Scientist: The target is an ester cyclase from Acidimicrobiales, and the binder is a 69-residue minibinder.

Target sequence: MSSNDSDKIRLVEEHYQSFWHGNLDDFDQQLSPDFVDESAPPGARQGPLGVKEWAAVARSVFSPMAVTIDDAMVADNVVVVHARWRGRQVVEFMGRQPADGDITFGGIVVWQFGDDGRIARRTAFFDPQTAMKVVPA

Starting design: MARVEFEKVRTRETIEEFLEIAEDILDSLLALLDGLDGEDDDDVDFLKRIARKAEKLIRRLKRLLGRRR

This is the structural model for those sequences.
């Protein structure tokens, strides 16, 4: 793995940290102005502003939340990660009530970098074996 | 040279793991879509789009493995 490849993985890690710590202005340097989330639900705003809007919502529903990258690979301008989320749902979301305990979920996320060195595209796939589950106390 | 070979083996093992996960995700998406057959709404269209992208990812991973197509 080249040092350029490690830099891309680090940027993805930094984006997750900015997201869940609420440092949303960091997105302007991490994401390309024409950023696209291919996995965004219908009606979601695209671009860095859309990610800031989603991050504000997600952080109000899930607090705290931690992201672990279990494995990653780089091919050209693409970083593919296997990631897990663990945290607490604190308000109702999409018909799901908060549970008594941590929740966890995970999957594969494909990150594509643009020529400017910023993240240009994201596509997320949730792992059906780790669909949102309550971690026993 | 040994370091280069180790990284290639690790990368192959990682690709195989990602392929297995991606195939499981696609199977789950297709099962969900089968249960929604005949419905015409934005959520169904979204799931179909994600399933097609998962199929693309799977083909790319197989290609990286030196692939049986």
């Amino acid at each position: 793995m080249s040092s350029n490849d490690s830099d891309k993985i680090r940027l993805v890690e930094e984006h997750y940290q900015s997201f869940w710590h609420g440092n949303l202005d960091d997105f302007d340097q991490q994401l390309s102005p024409d950023f696209v989330d291919e996995s965004a639900p219908p009606g979601a705003r695209q671009g860095p502003l859309g990610v800031k809007e989603w991050a504000a919502v997600a952080r109000s529903v899930f607090s705290p939340m931690a992201v672990t990258i279990d494995d990653a690979m780089v091919a050209d301008n693409v970083v593919v990660v296997h990631a897990r989320w663990r945290g607490r749902q604190v308000v109702e979301f999409m018909g799901r009530q908060p549970a008594d305990g941590d929740i966890t979920f995970g999957g594969i996320v494909v990150w594509q970098f643009g020529d400017d060195g910023r993240i240009a595209r994201r596509t997320a796939f949730f792992d059906p074996q780790t669909a949102m589950k309550v971690v026993p106390a | 040279m040994a370091r280069v070979e180790f990284e290639k083996v690790r990368t192959r093992e990682t690709i195989e793991e990602f392929l297995e996960i991606a195939e499981d995700i696609l199977d789950s998406l297709l099962a969900l879509l089968d249960g929604l057959d005949g419905e015409d709404d934005d959520d169904v269209d979204f799931l179909k789009r994600i399933a097609r992208k998962a199929e693309k990812l799977i083909r790319r991973l197989k290609r990286l493995l030196g692939r049986r197509r």

How does this design sit on the target?

Colleague: It lays two helices across the target's strands. On the first, binder Phe18 nestles among target Asp71, Ala72, Met73, Val80, Val81, His82 and Ile108. Binder Thr14 and Ile15 meet target Met73, while binder Ile21 and Ile25 extend the contact toward target Phe125. On the second helix, binder Ile50, Lys53, Ala54 and Leu57 gather around that same Phe125, and binder Phe46 and Arg49 reach the target loop from Glu38 to Pro42. However plausible they seem, all the structures and binding effects here are computed, not measured.

Scientist: Taking that design as the parent, what does L57W do?

Colleague: The swap is predicted to be harmful. Binder Leu57, in the second helix, rests against target Val110 and Phe125, and with tryptophan there is no reliable pose. The double ring may be too bulky for that space. Leucine stays.

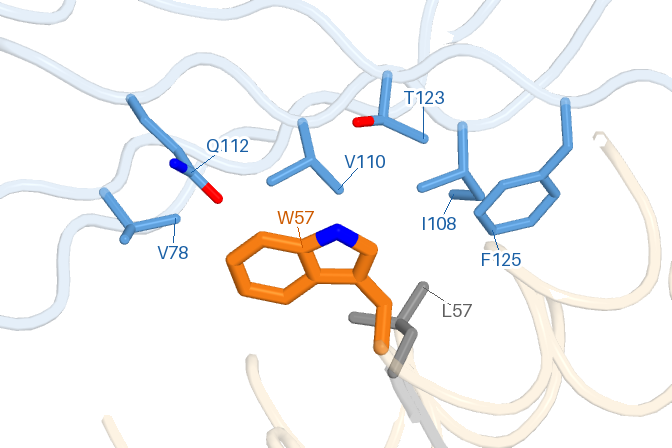
L57W near target Val110, Ile108 and Phe125, with the old side chain in gray, the new one in orange and target residues in blue. The close-ups each come from a single predicted structure, whose polar contacts are dashed; only those that persist from model to model count as bonds in the text.

Scientist: What about R49Y, on the same helix?

Colleague: That variant is less likely to bind, by the model. Binder Arg49 hydrogen-bonds to the backbone of target Glu38, whereas the tyrosine variant cannot be placed with confidence. A stiff ring probably cannot reach that backbone as the long, flexible arginine does.

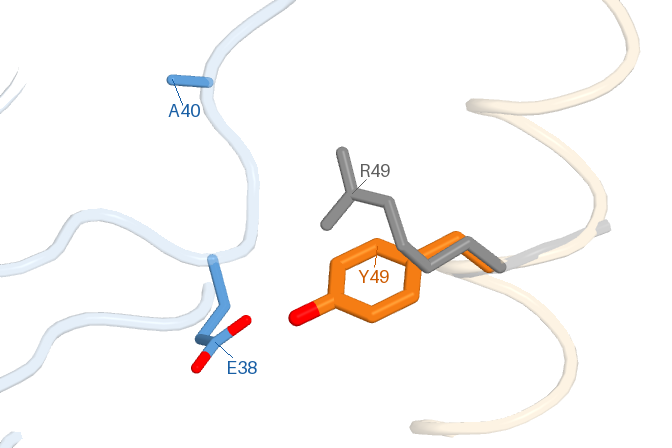
R49Y overlaid on the parent's pose, beside target Glu38 and Ala40.

Scientist: And F18Y, in the first helix?

Colleague: It is predicted to destabilize the complex. Binder Phe18 is closely surrounded by target residues, including Met73, Val80 and Ile108, and the variant finds no convincing pose. Tyrosine adds only a hydroxyl, but burying one takes room and a hydrogen-bond partner, which this site may lack.

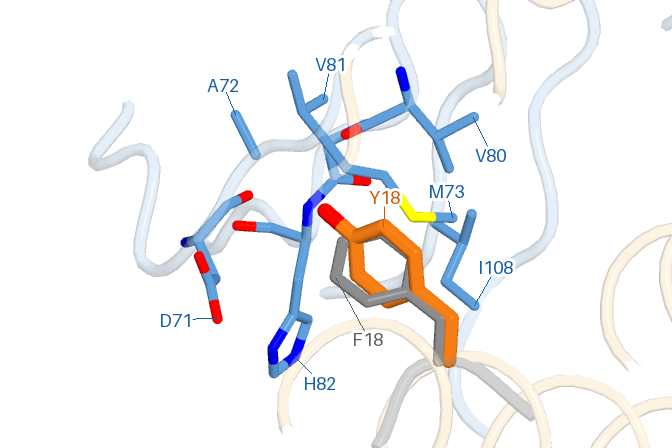
F18Y laid onto the parent's pose, among target Met73, Val80, His82 and Ile108.

Scientist: How does F18L fare at that position?

Colleague: This swap is also predicted to be harmful, and the binder's placement becomes uncertain. Leucine is nonpolar but smaller, and it lacks the flat face that phenylalanine offers to target Met73, His82 and their neighbors. Taken with tyrosine, it suggests that both shape and polarity matter here.

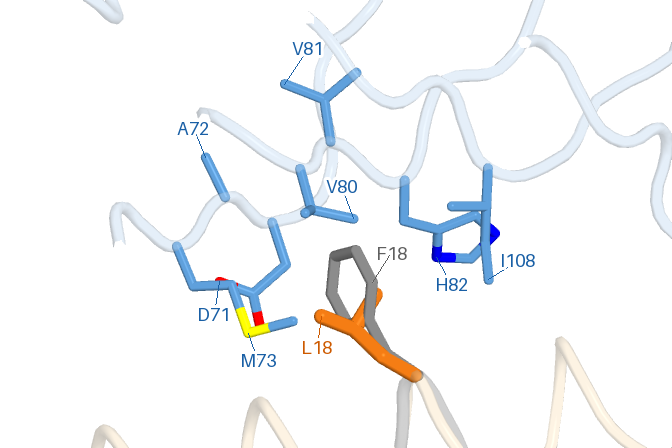
F18L superimposed on the parent's pose, with target Met73, Val80, His82 and Ile108.

Scientist: What happens with T14R?

Colleague: By the model, binding becomes less likely. Binder Thr14, in the first helix, lies against target Asp71 and Met73. Arginine could in principle pair with that aspartate, but no dependable pose emerges, so the contacts leave the loss unexplained.

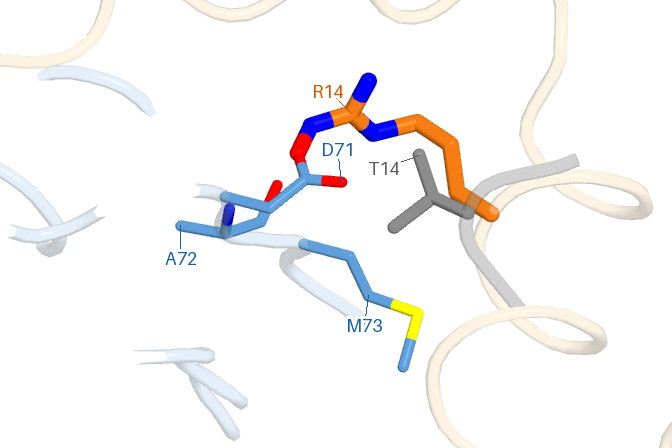
T14R beside target Asp71, Ala72 and Met73.

Scientist: And F46M, in the second helix?

Colleague: The prediction is a less stable complex, so the starting design remains the parent. Binder Phe46 leans on target Ser39, Ala40, Pro41 and Pro42, and the methionine variant has no settled pose. Aromatic rings often sit well against prolines, and a thin, flexible chain may be a poor substitute.

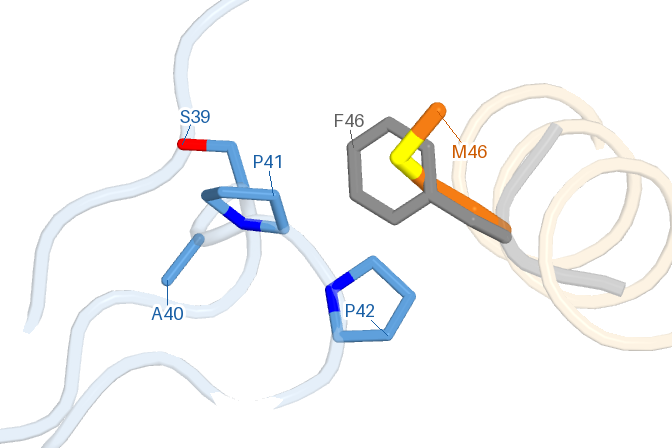
F46M overlaid on the parent's pose, along target Ser39, Ala40, Pro41 and Pro42.

Scientist: What does L29Y do?

Colleague: It is predicted to be helpful. Binder Leu29, in the first helix, has no consistent contact with the target. Tyrosine reaches across to lie against target Pro128 and hydrogen-bond to the backbone of target Phe126. Its ring and hydroxyl both find partners, which seems to outweigh binder Thr14 losing its packing with target Met73. This variant becomes the parent.

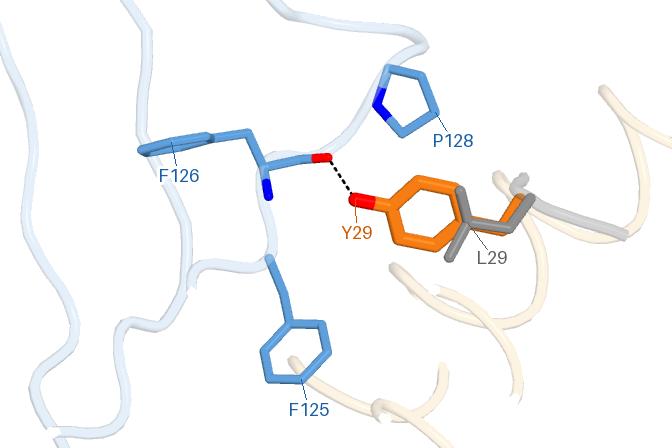
L29Y near target Phe125, Phe126 and Pro128.

Scientist: With Tyr29 in the binder, how does T14R come out?

Colleague: Here it is predicted to be harmless, though no help. Binder Thr14 now only grazes target Asp71, while arginine forms a salt bridge with it and lies against both it and target Met73. Meanwhile binder Leu61 loses its contact with that methionine, perhaps cancelling the gain. The same swap can thus fare differently in different parents. Threonine stays.

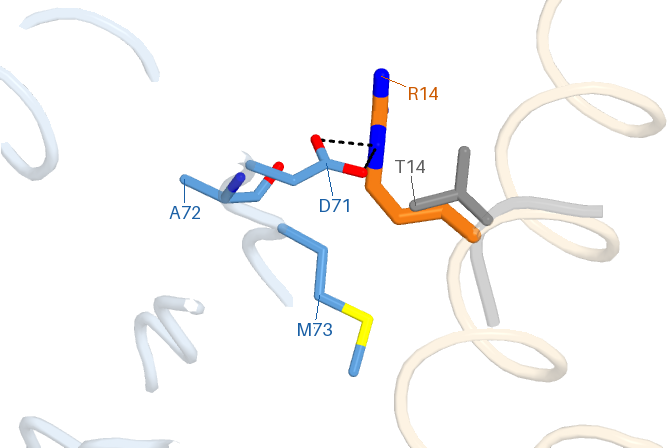
T14R in the Tyr29 binder, with target Asp71, Ala72 and Met73.

Scientist: What about L57M?

Colleague: That swap is predicted to destabilize the complex. In this parent, binder Leu57 touches target Ile108, Val110 and Phe125, and methionine leaves the pose in doubt. Since tryptophan and methionine both fall short, being hydrophobic is apparently not enough, and leucine's compact, branched shape may be what fits.

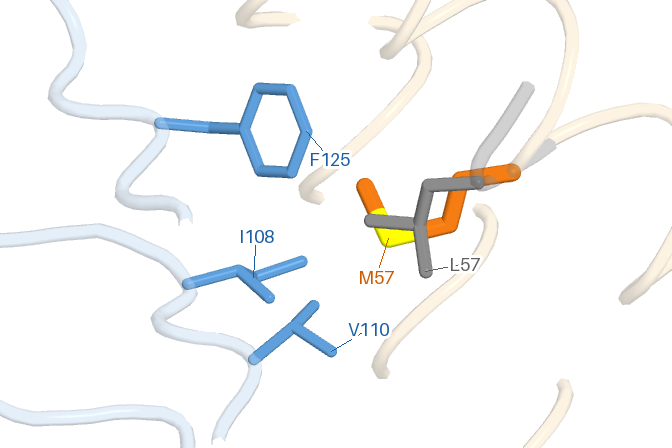
L57M beside target Ile108, Val110 and Phe125.

Scientist: And F18H?

Colleague: The variant is far less likely to bind, by the model. Binder Phe18's broad contact with the target strands gives way to no trustworthy pose. Histidine keeps a flat ring but is smaller and more polar, so it may combine the drawbacks of leucine and tyrosine.

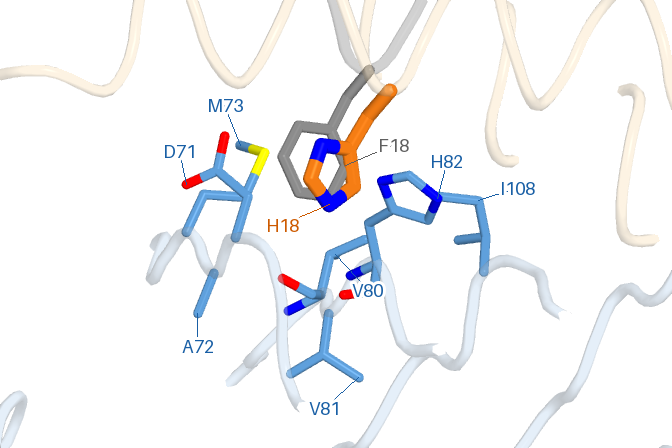
F18H among target Met73, Val80, His82 and Ile108.

Scientist: What does E7Q do, in the binder's N-terminal loop?

Colleague: It is predicted to be neutral. Binder Glu7 just brushes target Ser6, and glutamine just brushes target Met1. With so little contact either way, the charge probably matters little. The swap is not kept.

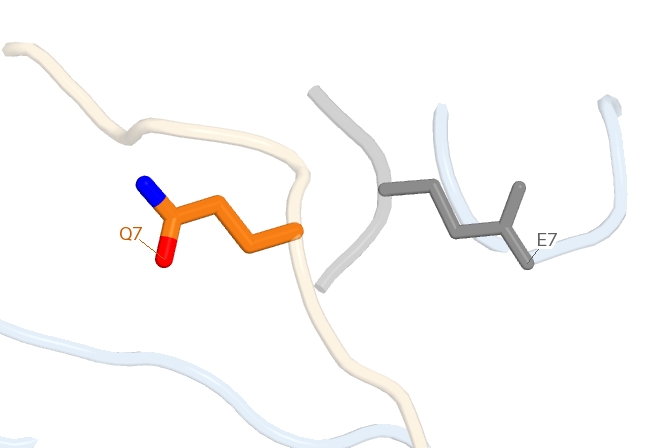
E7Q with the parent laid onto the variant's pose and no target residue near enough to draw.

Scientist: How about I25K, in the first helix?

Colleague: It is predicted to be very harmful. Binder Ile25 sits against target Phe125 and Asp127, and the lysine variant cannot be reliably positioned. A nearby aspartate might seem to invite a positive charge, but losing the branched nonpolar contact and partly burying that charge likely cost much more than any pairing returns.

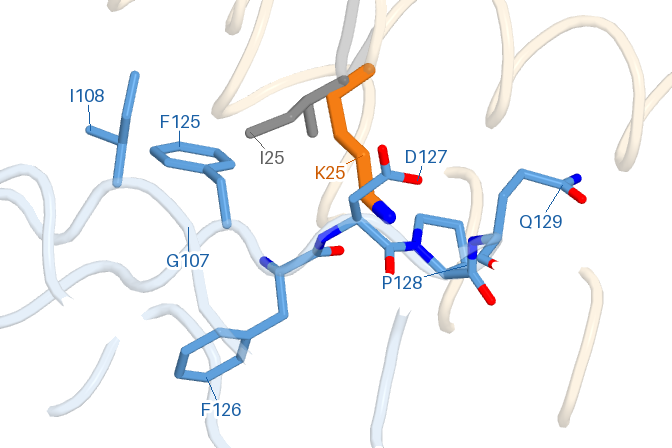
I25K overlaid on the parent's pose, near target Ile108, Phe125, Asp127 and Pro128.

Scientist: And R67F, near the binder's C-terminus?

Colleague: Binding is about as likely as before, by the model. Neither arginine nor phenylalanine at this loop position keeps hold of the target. Binder Ser28 picks up a contact with target Gln129, without evident benefit, and the parent is unchanged.

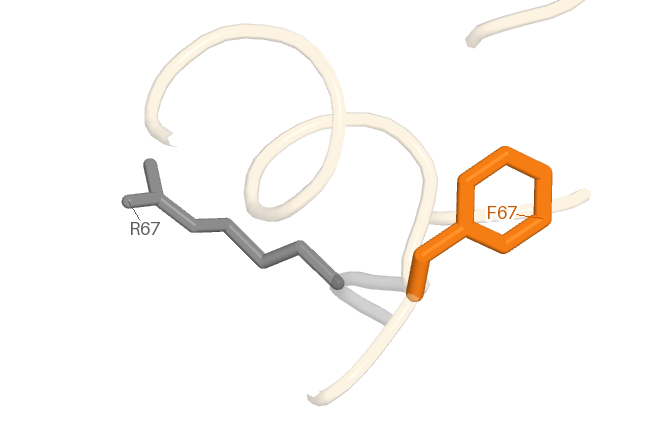
R67F with the parent superimposed on the variant's pose and no target residue within drawing range.

Scientist: What happens with R3D?

Colleague: The swap is predicted to be harmless, with no gain, and is left behind. Binder Arg3, in the N-terminal loop, lies against target Arg10, bringing like charges together. Aspartate makes no lasting contact, so relief from repulsion may be offset by lost packing. Binder Ser28 again meets target Gln129.

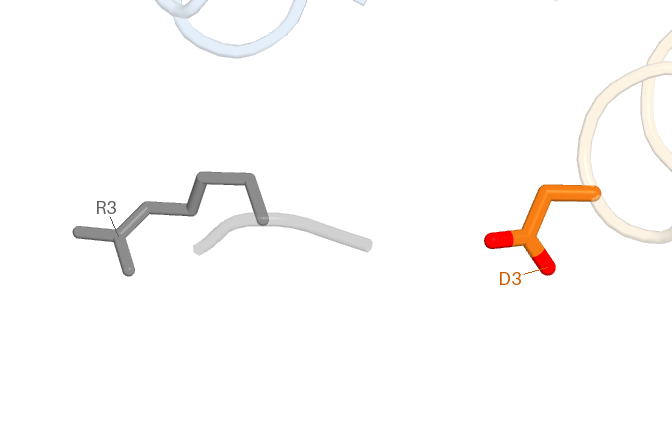
R3D with the parent laid onto the variant's pose and no target residue close enough to show.

Scientist: And E5D, in that same loop?

Colleague: It is predicted to stabilize the complex. The contacts do not explain why, since neither Glu5 nor Asp5 of the binder engages the target steadily. The side chain keeps its charge and shortens by one carbon. This variant, carrying L29Y and E5D, becomes the parent.

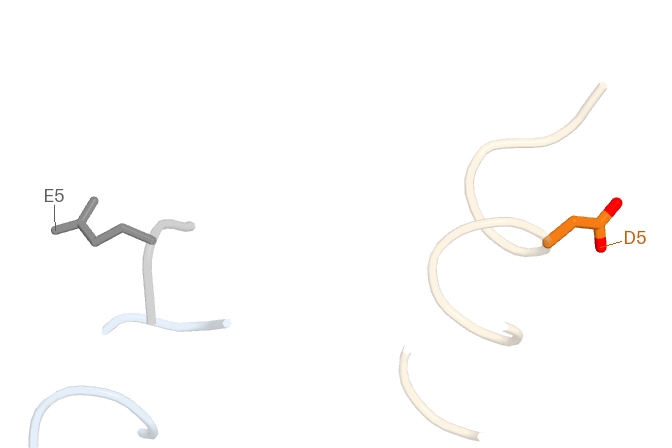
E5D with the parent overlaid on the variant's pose and no target residue near enough to appear.

Scientist: What does R60F do?

Colleague: The variant is much more likely to bind, by the model, and the swap is kept. Binder Arg60, in the second helix, has no stable partner on the target, while phenylalanine rests on target Val78, plausibly extending the nonpolar interface.

Contacts also shift elsewhere. Binder Met1 meets target Glu13, and binder Val9 lies against target Val74, with a hydrogen bond between their backbones. Packing is lost between binder Phe46 and target Ser39, and between binder Lys53 and target Glu38. The gain may therefore reflect this wider adjustment as well as the ring's own contact.

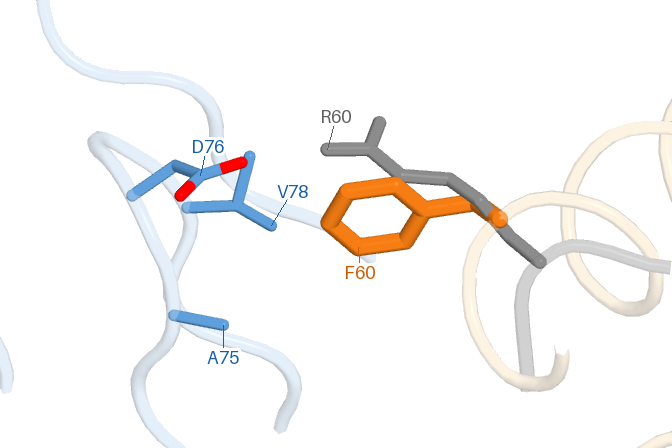
R60F near target Ala75, Asp76 and Val78.

Scientist: Which design is best overall?

Colleague: The one carrying E5D, L29Y and R60F. It is predicted to be far more likely to bind than the start, and its modelled interface is confident.

Final design: MARVDFEKVRTRETIEEFLEIAEDILDSYLALLDGLDGEDDDDVDFLKRIARKAEKLIRFLKRLLGRRR

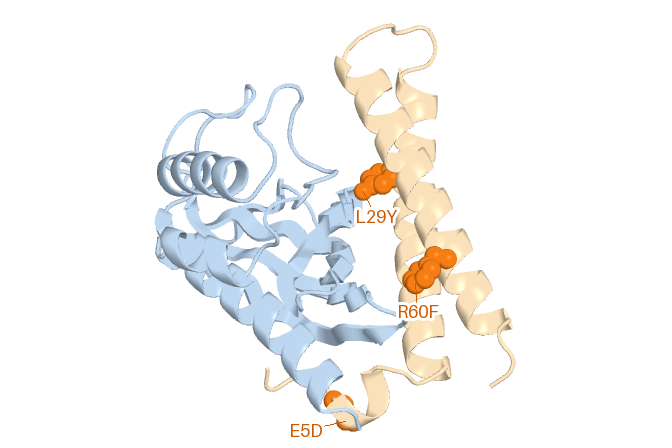
The whole final complex, with the target in pale blue, the binder in pale orange and side chains that differ from the start as orange spheres.

Scientist: So what does this target want from a binder?

Colleague: The predictions favor a closely fitted nonpolar face over the target's strands. Its core is binder Phe18 against target Met73, Val80, His82 and Ile108, binder Ile25 against target Phe125, and binder Leu57 against target Ile108, Val110 and Phe125. They also favor aromatic rings that widen this face: binder Tyr29 at target Pro128 and the Phe126 backbone, and binder Phe60 at target Val78.

Polar contacts line the rim, where binder Arg3, Arg10, Lys53 and Arg67 pair with target Asp70, Asp5, Glu38 and Asp76, respectively, and binder Val9 bonds to the backbone of target Val74. Their individual worth is uncertain, and the preference for aspartate at binder position 5 is unexplained.

The predictions argue against a smaller or more polar residue at binder position 18, lysine at 25, and a bulkier or more flexible side chain at 57. In the starting design, they also disfavor trading binder Phe46 for methionine or Arg49 for tyrosine. Overall, they favor preserving the fitted core and adding contacts from helix positions that do not yet reach the target.